Side-chain swaps in a minibinder designed against large ribosomal subunit protein uL5

The starting design is a 66-residue minibinder with three helices, the third of which lies across strands and loops of the target, large ribosomal subunit protein uL5. All structures and effects on binding described here come from computation, not from measurement.

Target sequence: MKEAEMKANPMREILIDKVVINIGVGESGERHKKAYELLEQLTGQKPAITYAEKTIKNFGIRRGEAIGVKVTLRGEKAVKFLKDALSVKEFRLSRRQVGNGEFSFGIAEHIDLPGVSYDPDVGIFGMDVCVSLRRRGYRVARRRRARAKVGKDHRITKEETIEFLKSLGVEVA

Starting binder sequence: GYKEKVRKALEFLKKYGGDQFQEDIELLERFLERGSDDEPGYQYAISIEIRFLEQNPDFEDDEDDQ

Computed backbone of the complex, before any changes:
């Protein structure tokens, strides 16, 4: 008897917690507004303004300054955007881009995204895509009876993150 | 121009970023090789530096380099 049947769900299913897309803009004004509008168009969700939590000396940016826009996607929107973004990377990432339960990559020009065409009024933006994973049952470890050791069992390792990426069709070299 | 700002971001990432930013560094280097004064490269560099600072909330710039 062969056990080649596809399992409905893996044990301790790993899920996408969030996908954060960030567009840095070194100046306030029209470009910042265009970045906001673009990111809303790309994701179907209103972005938030990114404020510098620390001075960024290389760019002359002071703490508290508006420096970009970001959107945090969850659920179906996150999965859809992630697959589109990964297609820009030809579903290839380096092991260096993968952490414990997280990975990130850049999109050099947003017009490379599927279904996106150049609009001269918007121009071209680069962006960073950051993905965090979670394990089903994560909240169980918060019970006061739970040992700290239970937290280790719920932590997602780099190797598990790579396997998740492979399940999406991503080659991790 | 934007190229000089991208070069400053590369210097920052090479100094503080470590191995996990190596692919980002290579992408920014390709922006510099293209010959144009490339605003998307600058925007990406800002985004990457923001990601670095979010991942390293206790980071302090190298003011203590003595």
């Amino acid at each position: 008897m062969k056990e080649a049947e596809m399992k409905a769900n893996p044990m301790r299913e790993i899920l996408i917690d969030k996908v954060v897309i960030n567009i840095g803009v070194g100046e306030s004004g029209e470009r910042h507004k265009k970045a906001y509008e673009l990111l809303e168009q790309l994701t179907g969700q209103k972005p938030a303004i990114t404020y510098a939590e620390k001075t960024i000396k290389n760019f002359g940016i002071r703490r508290g300054e508006a420096i970009g826009v970001k959107v945090t996607l969850r659920g179906e929107k996150a999965v859809k955007f992630l697959k589109d973004a990964l297609s820009v990377k030809e579903f290839r990432l380096s092991r260096r881009q993968v952490g414990n339960g997280e990975f990130s990559f850049g999109i050099a020009e947003h017009i490379d995204l599927p279904g996106v065409s150049y609009d001269p009024d918007v121009g071209i933006f680069g962006m960073d895509v950051c993905v965090s994973l979670r394990r089903r049952g994560y909240r169980v470890a918060r019970r006061r009876r739970a040992r700290a050791k239970v937290g280790k069992d719920h932590r997602i390792t780099k190797e598990e993150t790579i396997e998740f990426l492979k399940s999406l069709g991503v080659e991790v070299a | 121009g934007y190229k000089e700002k991208v070069r400053k971001a590369l210097e920052f990432l090479k100094k503080y970023g470590g191995d996990q930013f190596q692919e980002d560094i290579e992408l920014l280097e390709r922006f510099l090789e293209r010959g144009s004064d490339d605003e998307p490269g600058y925007q990406y560099a800002i985004s990457i530096e923001i990601r670095f600072l979010e991942q390293n909330p206790d980071f302090e710039d190298d003011e203590d380099d003595q």

From binder helix 3, Gln43 and Ser47 hydrogen-bond to the target's backbone, Ile46 and Ile50 make nonpolar contacts, and Arg51 pairs with target Asp128. Helix 2 faces target Arg96 and Ala108, while helix 1 rests against target Asn58 and Phe59. Each step is compared with the baseline, the best design up to that point.

Step 1 is Ile46→Leu in helix 3, and predicted affinity is essentially unchanged. Leucine keeps the contacts with target Gly24, Val25 and Phe59 and also reaches Ile61, while binder Tyr42 gains a hydrogen bond to the backbone of target Gly26. The site seems to accept either branched hydrophobic side chain. The starting design remains the baseline.

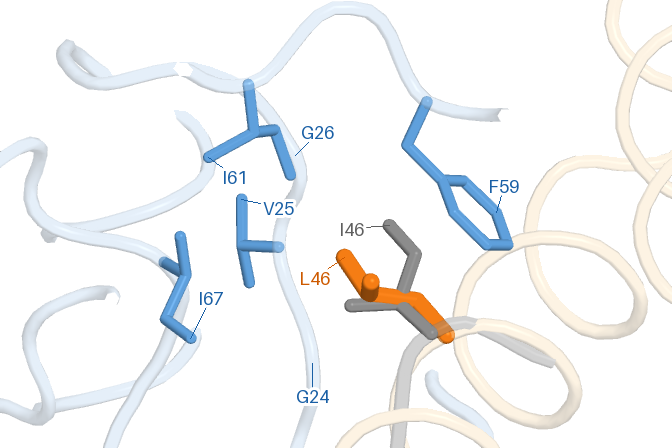
Ile46→Leu near target Gly24, Val25, Phe59 and Ile61, with the old side chain gray, the new one orange and target residues blue. Dashes in these pictures mark polar contacts in a single prediction; the discussion ignores those that don't recur across predictions.

Step 2, Glu23→Gly + Pro40→Arg + Leu53→Glu, lowers predicted affinity. The variant cannot be placed reliably on the target, so only its former contacts are informative. In helix 2, Glu23 had a hydrogen bond to target Ser94 and a salt bridge with Arg96, neither possible for glycine. In helix 3, Pro40 and Leu53 touched target Ile124 and Ile56, nonpolar partners that probably suit charged replacements poorly. Any of the three could be responsible, and none is kept.

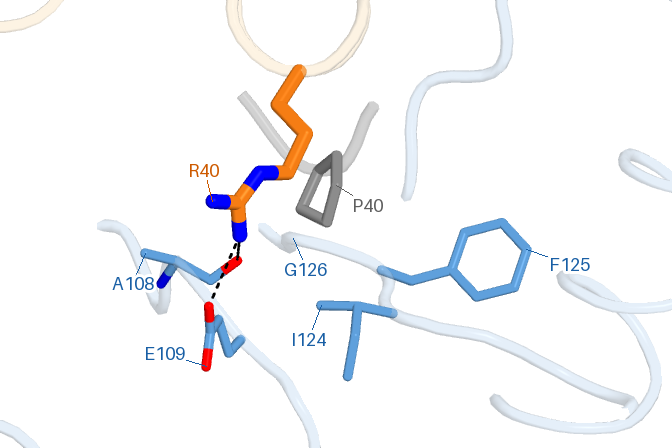
Pro40→Arg beside target Ile124, Phe125 and Gly126.

With Glu23→Lys + Gln43→Arg + Glu49→Asp in step 3, predicted affinity is lower, and again the binding position is uncertain. Lysine would bring a positive charge toward target Arg96, arginine replaces a glutamine bonded to the backbone of target Gly126, and aspartate shortens a side chain that lay against target Ile56 and Phe59. These possible costs cannot be separated, and the set is dropped.

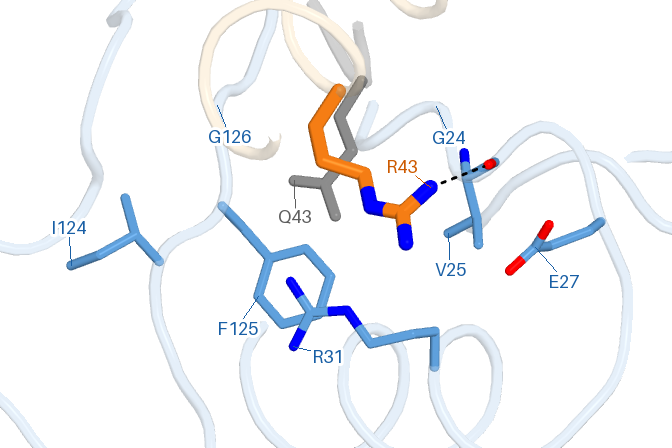
Gln43→Arg among target Gly24, Arg31, Phe125 and Gly126.

Step 4 makes the swap Phe59→Glu in the binder's C-terminal loop, for which predicted affinity is lower and no dependable arrangement emerges. The phenylalanine's only contact was a hydrogen bond from its backbone to target Lys54. Glutamate could form the same bond, so the contacts do not explain the loss; perhaps the ring helps to hold the loop in shape. Phenylalanine stays.

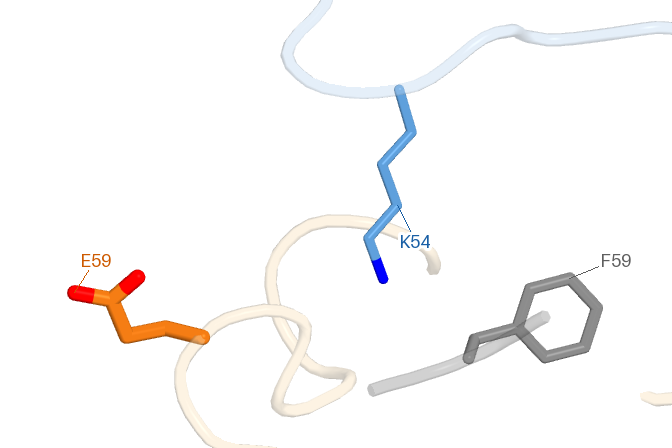
Phe59→Glu near target Lys54, with the variant overlaid on the earlier design's pose.

In step 5, Gln20→Arg in helix 2 gives higher predicted affinity. Glutamine only grazed target Arg96, whereas arginine hydrogen-bonds to that residue's backbone and forms a salt bridge with target Glu102. Its length and positive charge appear to let it reach both partners, outweighing the loss of a hydrogen bond between binder Arg51 and target Ser104. This variant becomes the baseline.

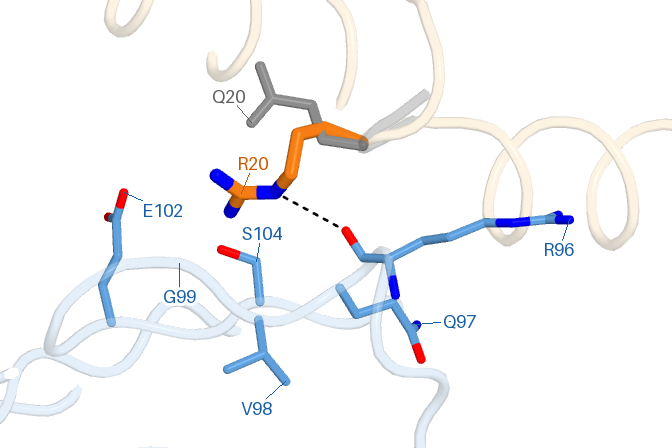
Gln20→Arg with target Arg96, Gln97 and Glu102.

Step 6 combines Arg34→Ile + Tyr42→Ile + Glu49→Phe, and predicted affinity falls. Arg34, in the loop before helix 3, had a salt bridge with target Glu109, and Tyr42 lay against target Gly26 and Phe59; neither isoleucine keeps a stable contact. Phe49 still touches target Ile56 and Phe59 but lacks the glutamate's hydrogen bond to Asn58. The added hydrophobicity seems not to repay these losses, and the baseline stands.

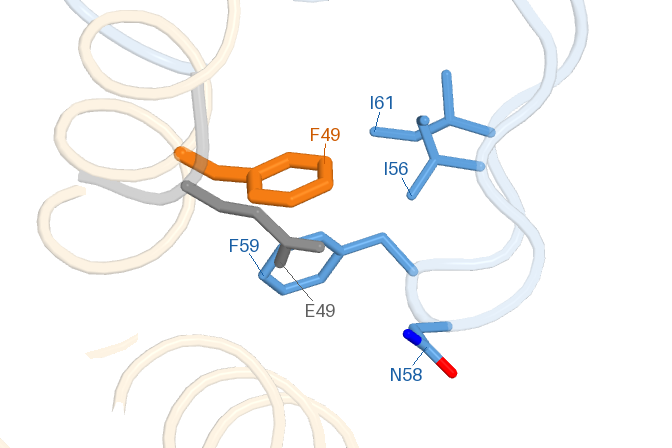
Glu49→Phe beside target Ile56, Asn58 and Phe59.

Step 7 shortens a helix 3 side chain with Gln43→Asn, and predicted affinity is much higher. Asparagine retains the contact with target Phe125 and the hydrogen bond to the backbone of Gly126. It adds bonds to the backbone of target Gly24, including one from its own main chain, and touches Ile23. Glycines leave their backbone accessible, and the shorter amide probably lets the helix settle closer to it. Asn43 is carried forward.

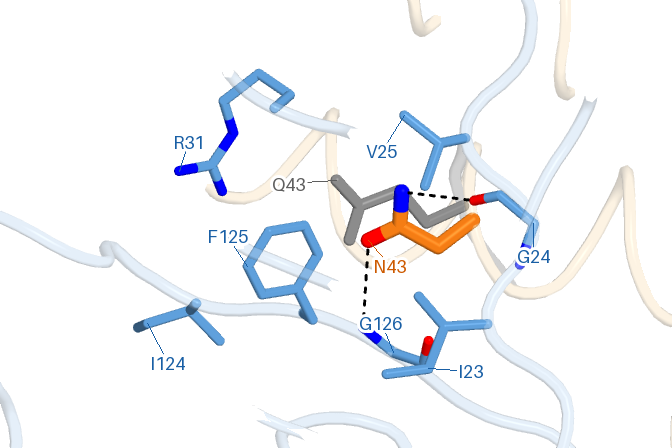
Gln43→Asn among target Ile23, Gly24, Phe125 and Gly126.

For Ile50→Trp, further along helix 3 in step 8, predicted affinity is lower. Tryptophan meets target Ile67 just as isoleucine did and finds no new partner, while binder Asn43 loses touch with target Ile23. The large ring may disturb the seating of the helix, so isoleucine is retained.

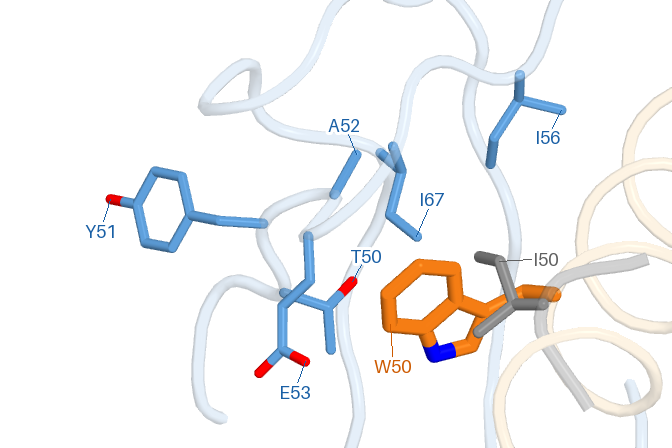
Ile50→Trp near target Thr50, Ile56 and Ile67.

Step 9, Ala9→Gly + Glu39→Thr + Ile46→Leu, leaves predicted affinity about level. Glycine in helix 1 loosens the contact with target Phe59. Threonine at the start of helix 3 still touches target Arg31 but gives up the salt bridge, and Leu46 again reaches target Ile61. Binder Asn43 also loses some backbone hydrogen bonds. Gains and losses may cancel, but the salt bridge at position 39 looks dispensable. The baseline is not replaced.

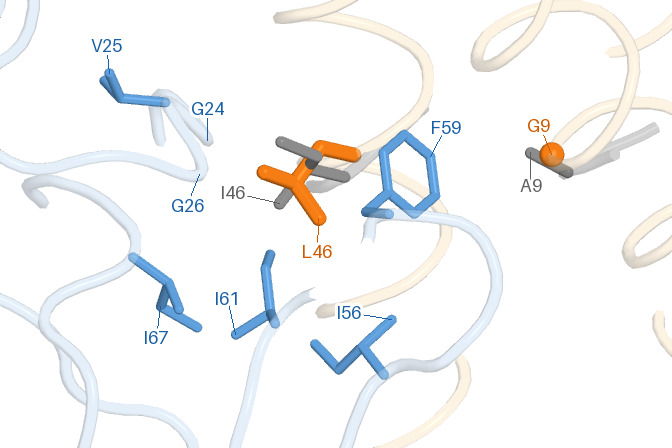
Ile46→Leu and Ala9→Gly around target Gly24, Val25, Phe59 and Ile61.

Step 10 applies Arg34→Ile alone, and predicted affinity is far lower. The salt bridge with target Glu109 disappears and isoleucine has no lasting contact of its own; binder Asn43 also loses its bond to the backbone of target Gly126. The charge pair probably anchors the loop leading into helix 3, and its removal may have contributed to the decline in step 6. Arg34 stays.

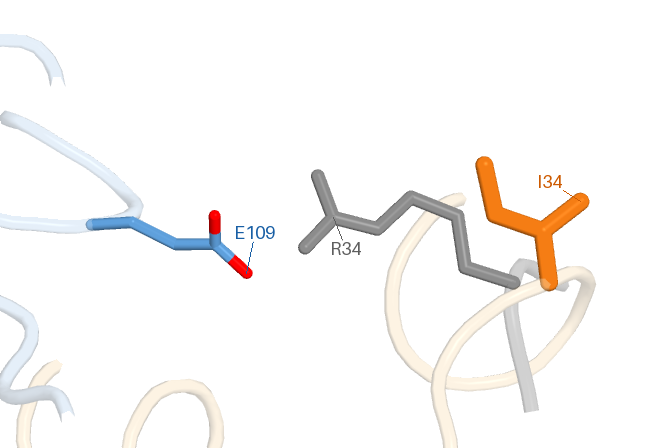
Arg34→Ile opposite target Glu109.

After Lys8→Leu + Ala9→Asn + Ile48→Leu in step 11, predicted affinity is much the same. The new helix 1 residues touch target Asn58 and Phe59, as their predecessors did. Leu48 in helix 3 only brushes target Asp128, where isoleucine had no consistent contact in this baseline. These positions appear tolerant, and the swaps are not adopted.

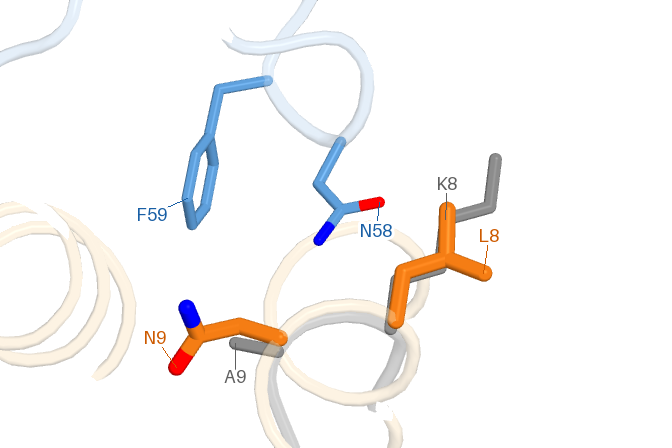
Ala9→Asn and Lys8→Leu beside target Asn58 and Phe59.

Step 12 is Glu39→His, which yields lower predicted affinity. Histidine remains against target Arg31, with a hydrogen bond in place of the salt bridge. Lost charge is unlikely to be the whole reason, since the variant with threonine here held level. The ring may instead fit awkwardly, as the neighboring binder Pro40 loses contact with target Phe125. The swap is discarded.

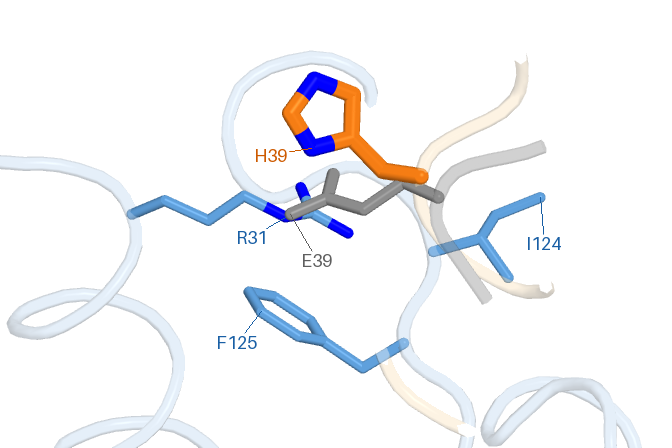
Glu39→His with target Arg31, Ile124 and Phe125.

Step 13 brings together Phe31→Arg + Glu39→Leu + Glu63→Leu, and predicted affinity is higher. The new arginine in binder helix 2 keeps the phenylalanine's contact with target Ala108 and adds a salt bridge with Glu109, the partner of binder Arg34. Leu39 lies against target Arg31 without a charge pair, and that target residue now hydrogen-bonds to binder Asn43. In the tail, Leu63 has only a faint contact with target Lys57, which the glutamate met more fully. The new salt bridge is a plausible contributor but is not tested alone. All three swaps enter the baseline.

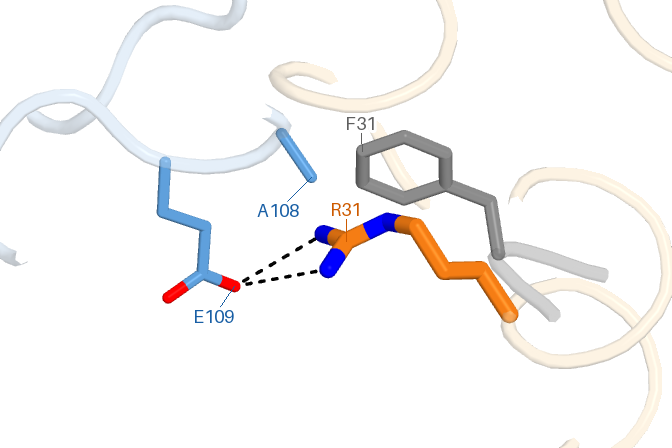
Phe31→Arg beside target Ala108 and Glu109.

With Gln22→Arg in helix 2, step 14 shows no appreciable change in predicted affinity. Both side chains rest against target Arg96, but arginine also sets a like charge beside it. Unlike binder Arg20, it finds no acidic partner, which may be why it offers no advantage. Glutamine is kept.

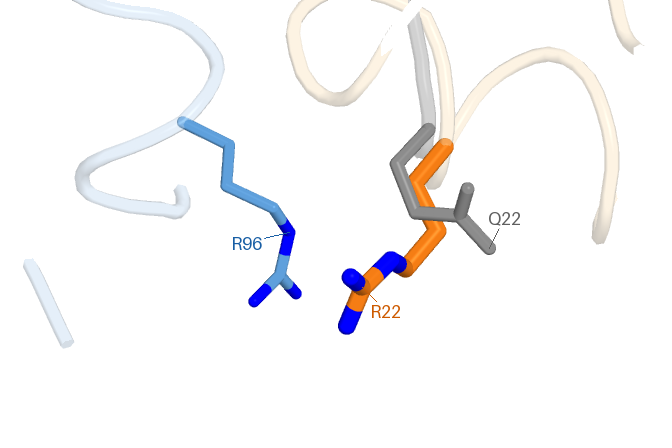
Gln22→Arg next to target Arg96.

In step 15, Phe12→Leu + Ile46→Met + Phe59→Tyr raises predicted affinity. Leu12 in helix 1 contacts target Asn58 and Phe59, where phenylalanine only skimmed Asn58. Met46 stays on target Gly24 but leaves target Phe59, which binder Phe52 and Leu53 now touch. Binder Tyr59 keeps the backbone bond to target Lys54, lies against target Ile56 and Phe59, and hydrogen-bonds to Asn58, as suits a ring bearing a hydroxyl group. The binder seems to enclose this partly hydrophobic patch more fully, although no single swap can be credited. The set forms the new baseline.

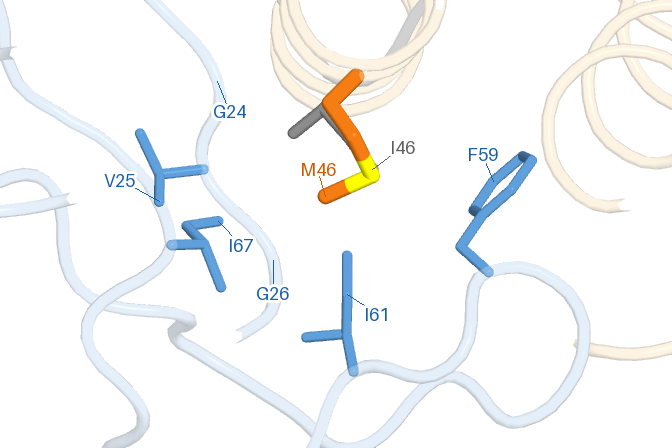
Ile46→Met near target Gly24, Val25, Phe59 and Ile61.

Step 16, Asp19→Glu + Leu53→Ile + Asn56→Leu, gives much lower predicted affinity. Glu19 in helix 2 has a weaker contact with target Arg96 than aspartate had, and the adjacent binder Arg20 loses its hydrogen bonds to the backbone of target Arg96 and Gln97. Ile53 keeps target Ile56 but no longer reaches target Phe59. Leu56, at a loop position previously without a regular partner, just grazes target Lys54. Both ends of the interface appear to loosen, and the set is rejected.

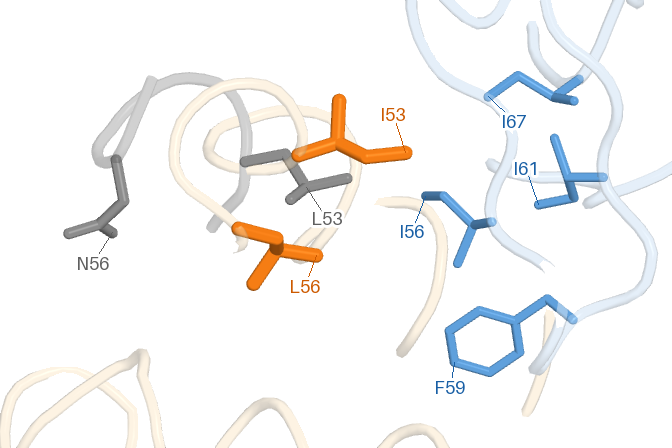
Leu53→Ile and Asn56→Leu near target Ile56, Phe59 and Ile61.

For Asp19→Glu + Leu27→Glu + Asn56→Leu in step 17, predicted affinity drops sharply. Glu19 stays against target Arg96, and Leu56 bonds through its backbone to target Lys54. Glu27 in binder helix 2 contacts target Ala108, which leucine touched only lightly, placing a charge on a nonpolar residue next to the acidic Glu109. Binder Arg20 again loses its bond to the backbone of target Arg96. The swaps shared with step 16, at positions 19 and 56, are therefore suspect, though neither is isolated. The baseline is unchanged.

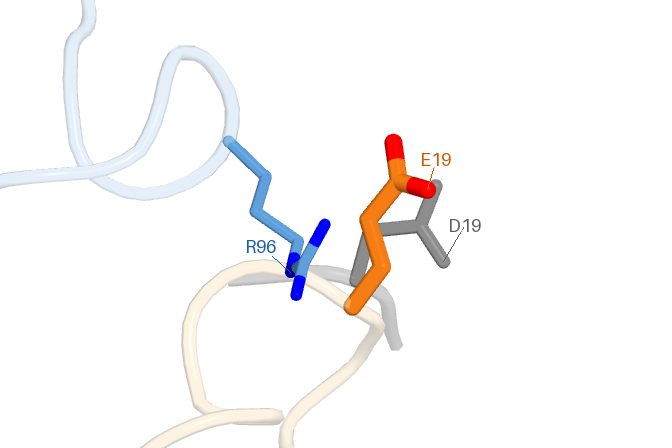
Asp19→Glu beside target Arg96.

The best design overall is that of step 15, carrying Phe12→Leu + Gln20→Arg + Phe31→Arg + Glu39→Leu + Gln43→Asn + Ile46→Met + Phe59→Tyr + Glu63→Leu. Its predicted affinity is much higher than that of the starting design, and its interface is modelled with confidence.

Final binder sequence: GYKEKVRKALELLKKYGGDRFQEDIELLERRLERGSDDLPGYNYAMSIEIRFLEQNPDYEDDLDDQ

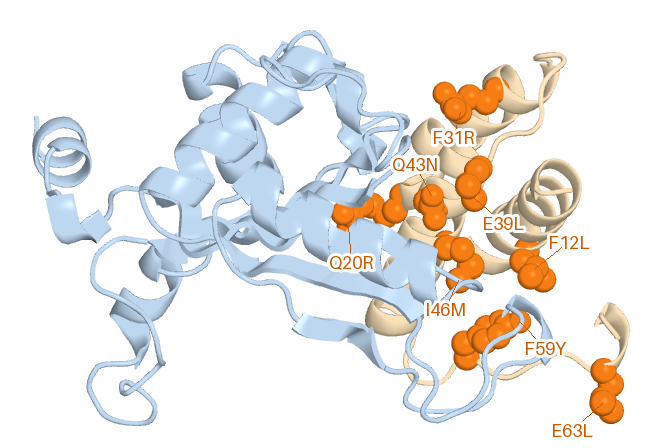
The final complex, with the target pale blue, the binder pale orange and side chains that differ from the start as orange spheres.

The predictions favor a binder whose third helix sits close to the target's backbone at Gly24 and Gly126, with a short amide, asparagine, at binder position 43. They also favor arginines that reach acidic partners, at position 20 for target Glu102 and at position 34 for target Glu109. These three choices are supported by single swaps, while arginine at binder position 31 is supported only in combination. Binder Glu23, Ser47 and Arg51 supply further polar contacts, though their individual worth is untested.

Around target Ile56, Phe59 and Ile67, the predictions favor moderately sized hydrophobic side chains at binder positions 12, 50 and 53, and an aromatic residue at 59. Nearby position 46 accepts isoleucine, leucine or methionine, and position 39, facing target Arg31, need not be charged. The computed results argue against isoleucine at binder position 34, histidine at 39, tryptophan at 50 and glutamate at 59 and, less certainly, against removing Glu23 or combining glutamate at 19 with leucine at 56.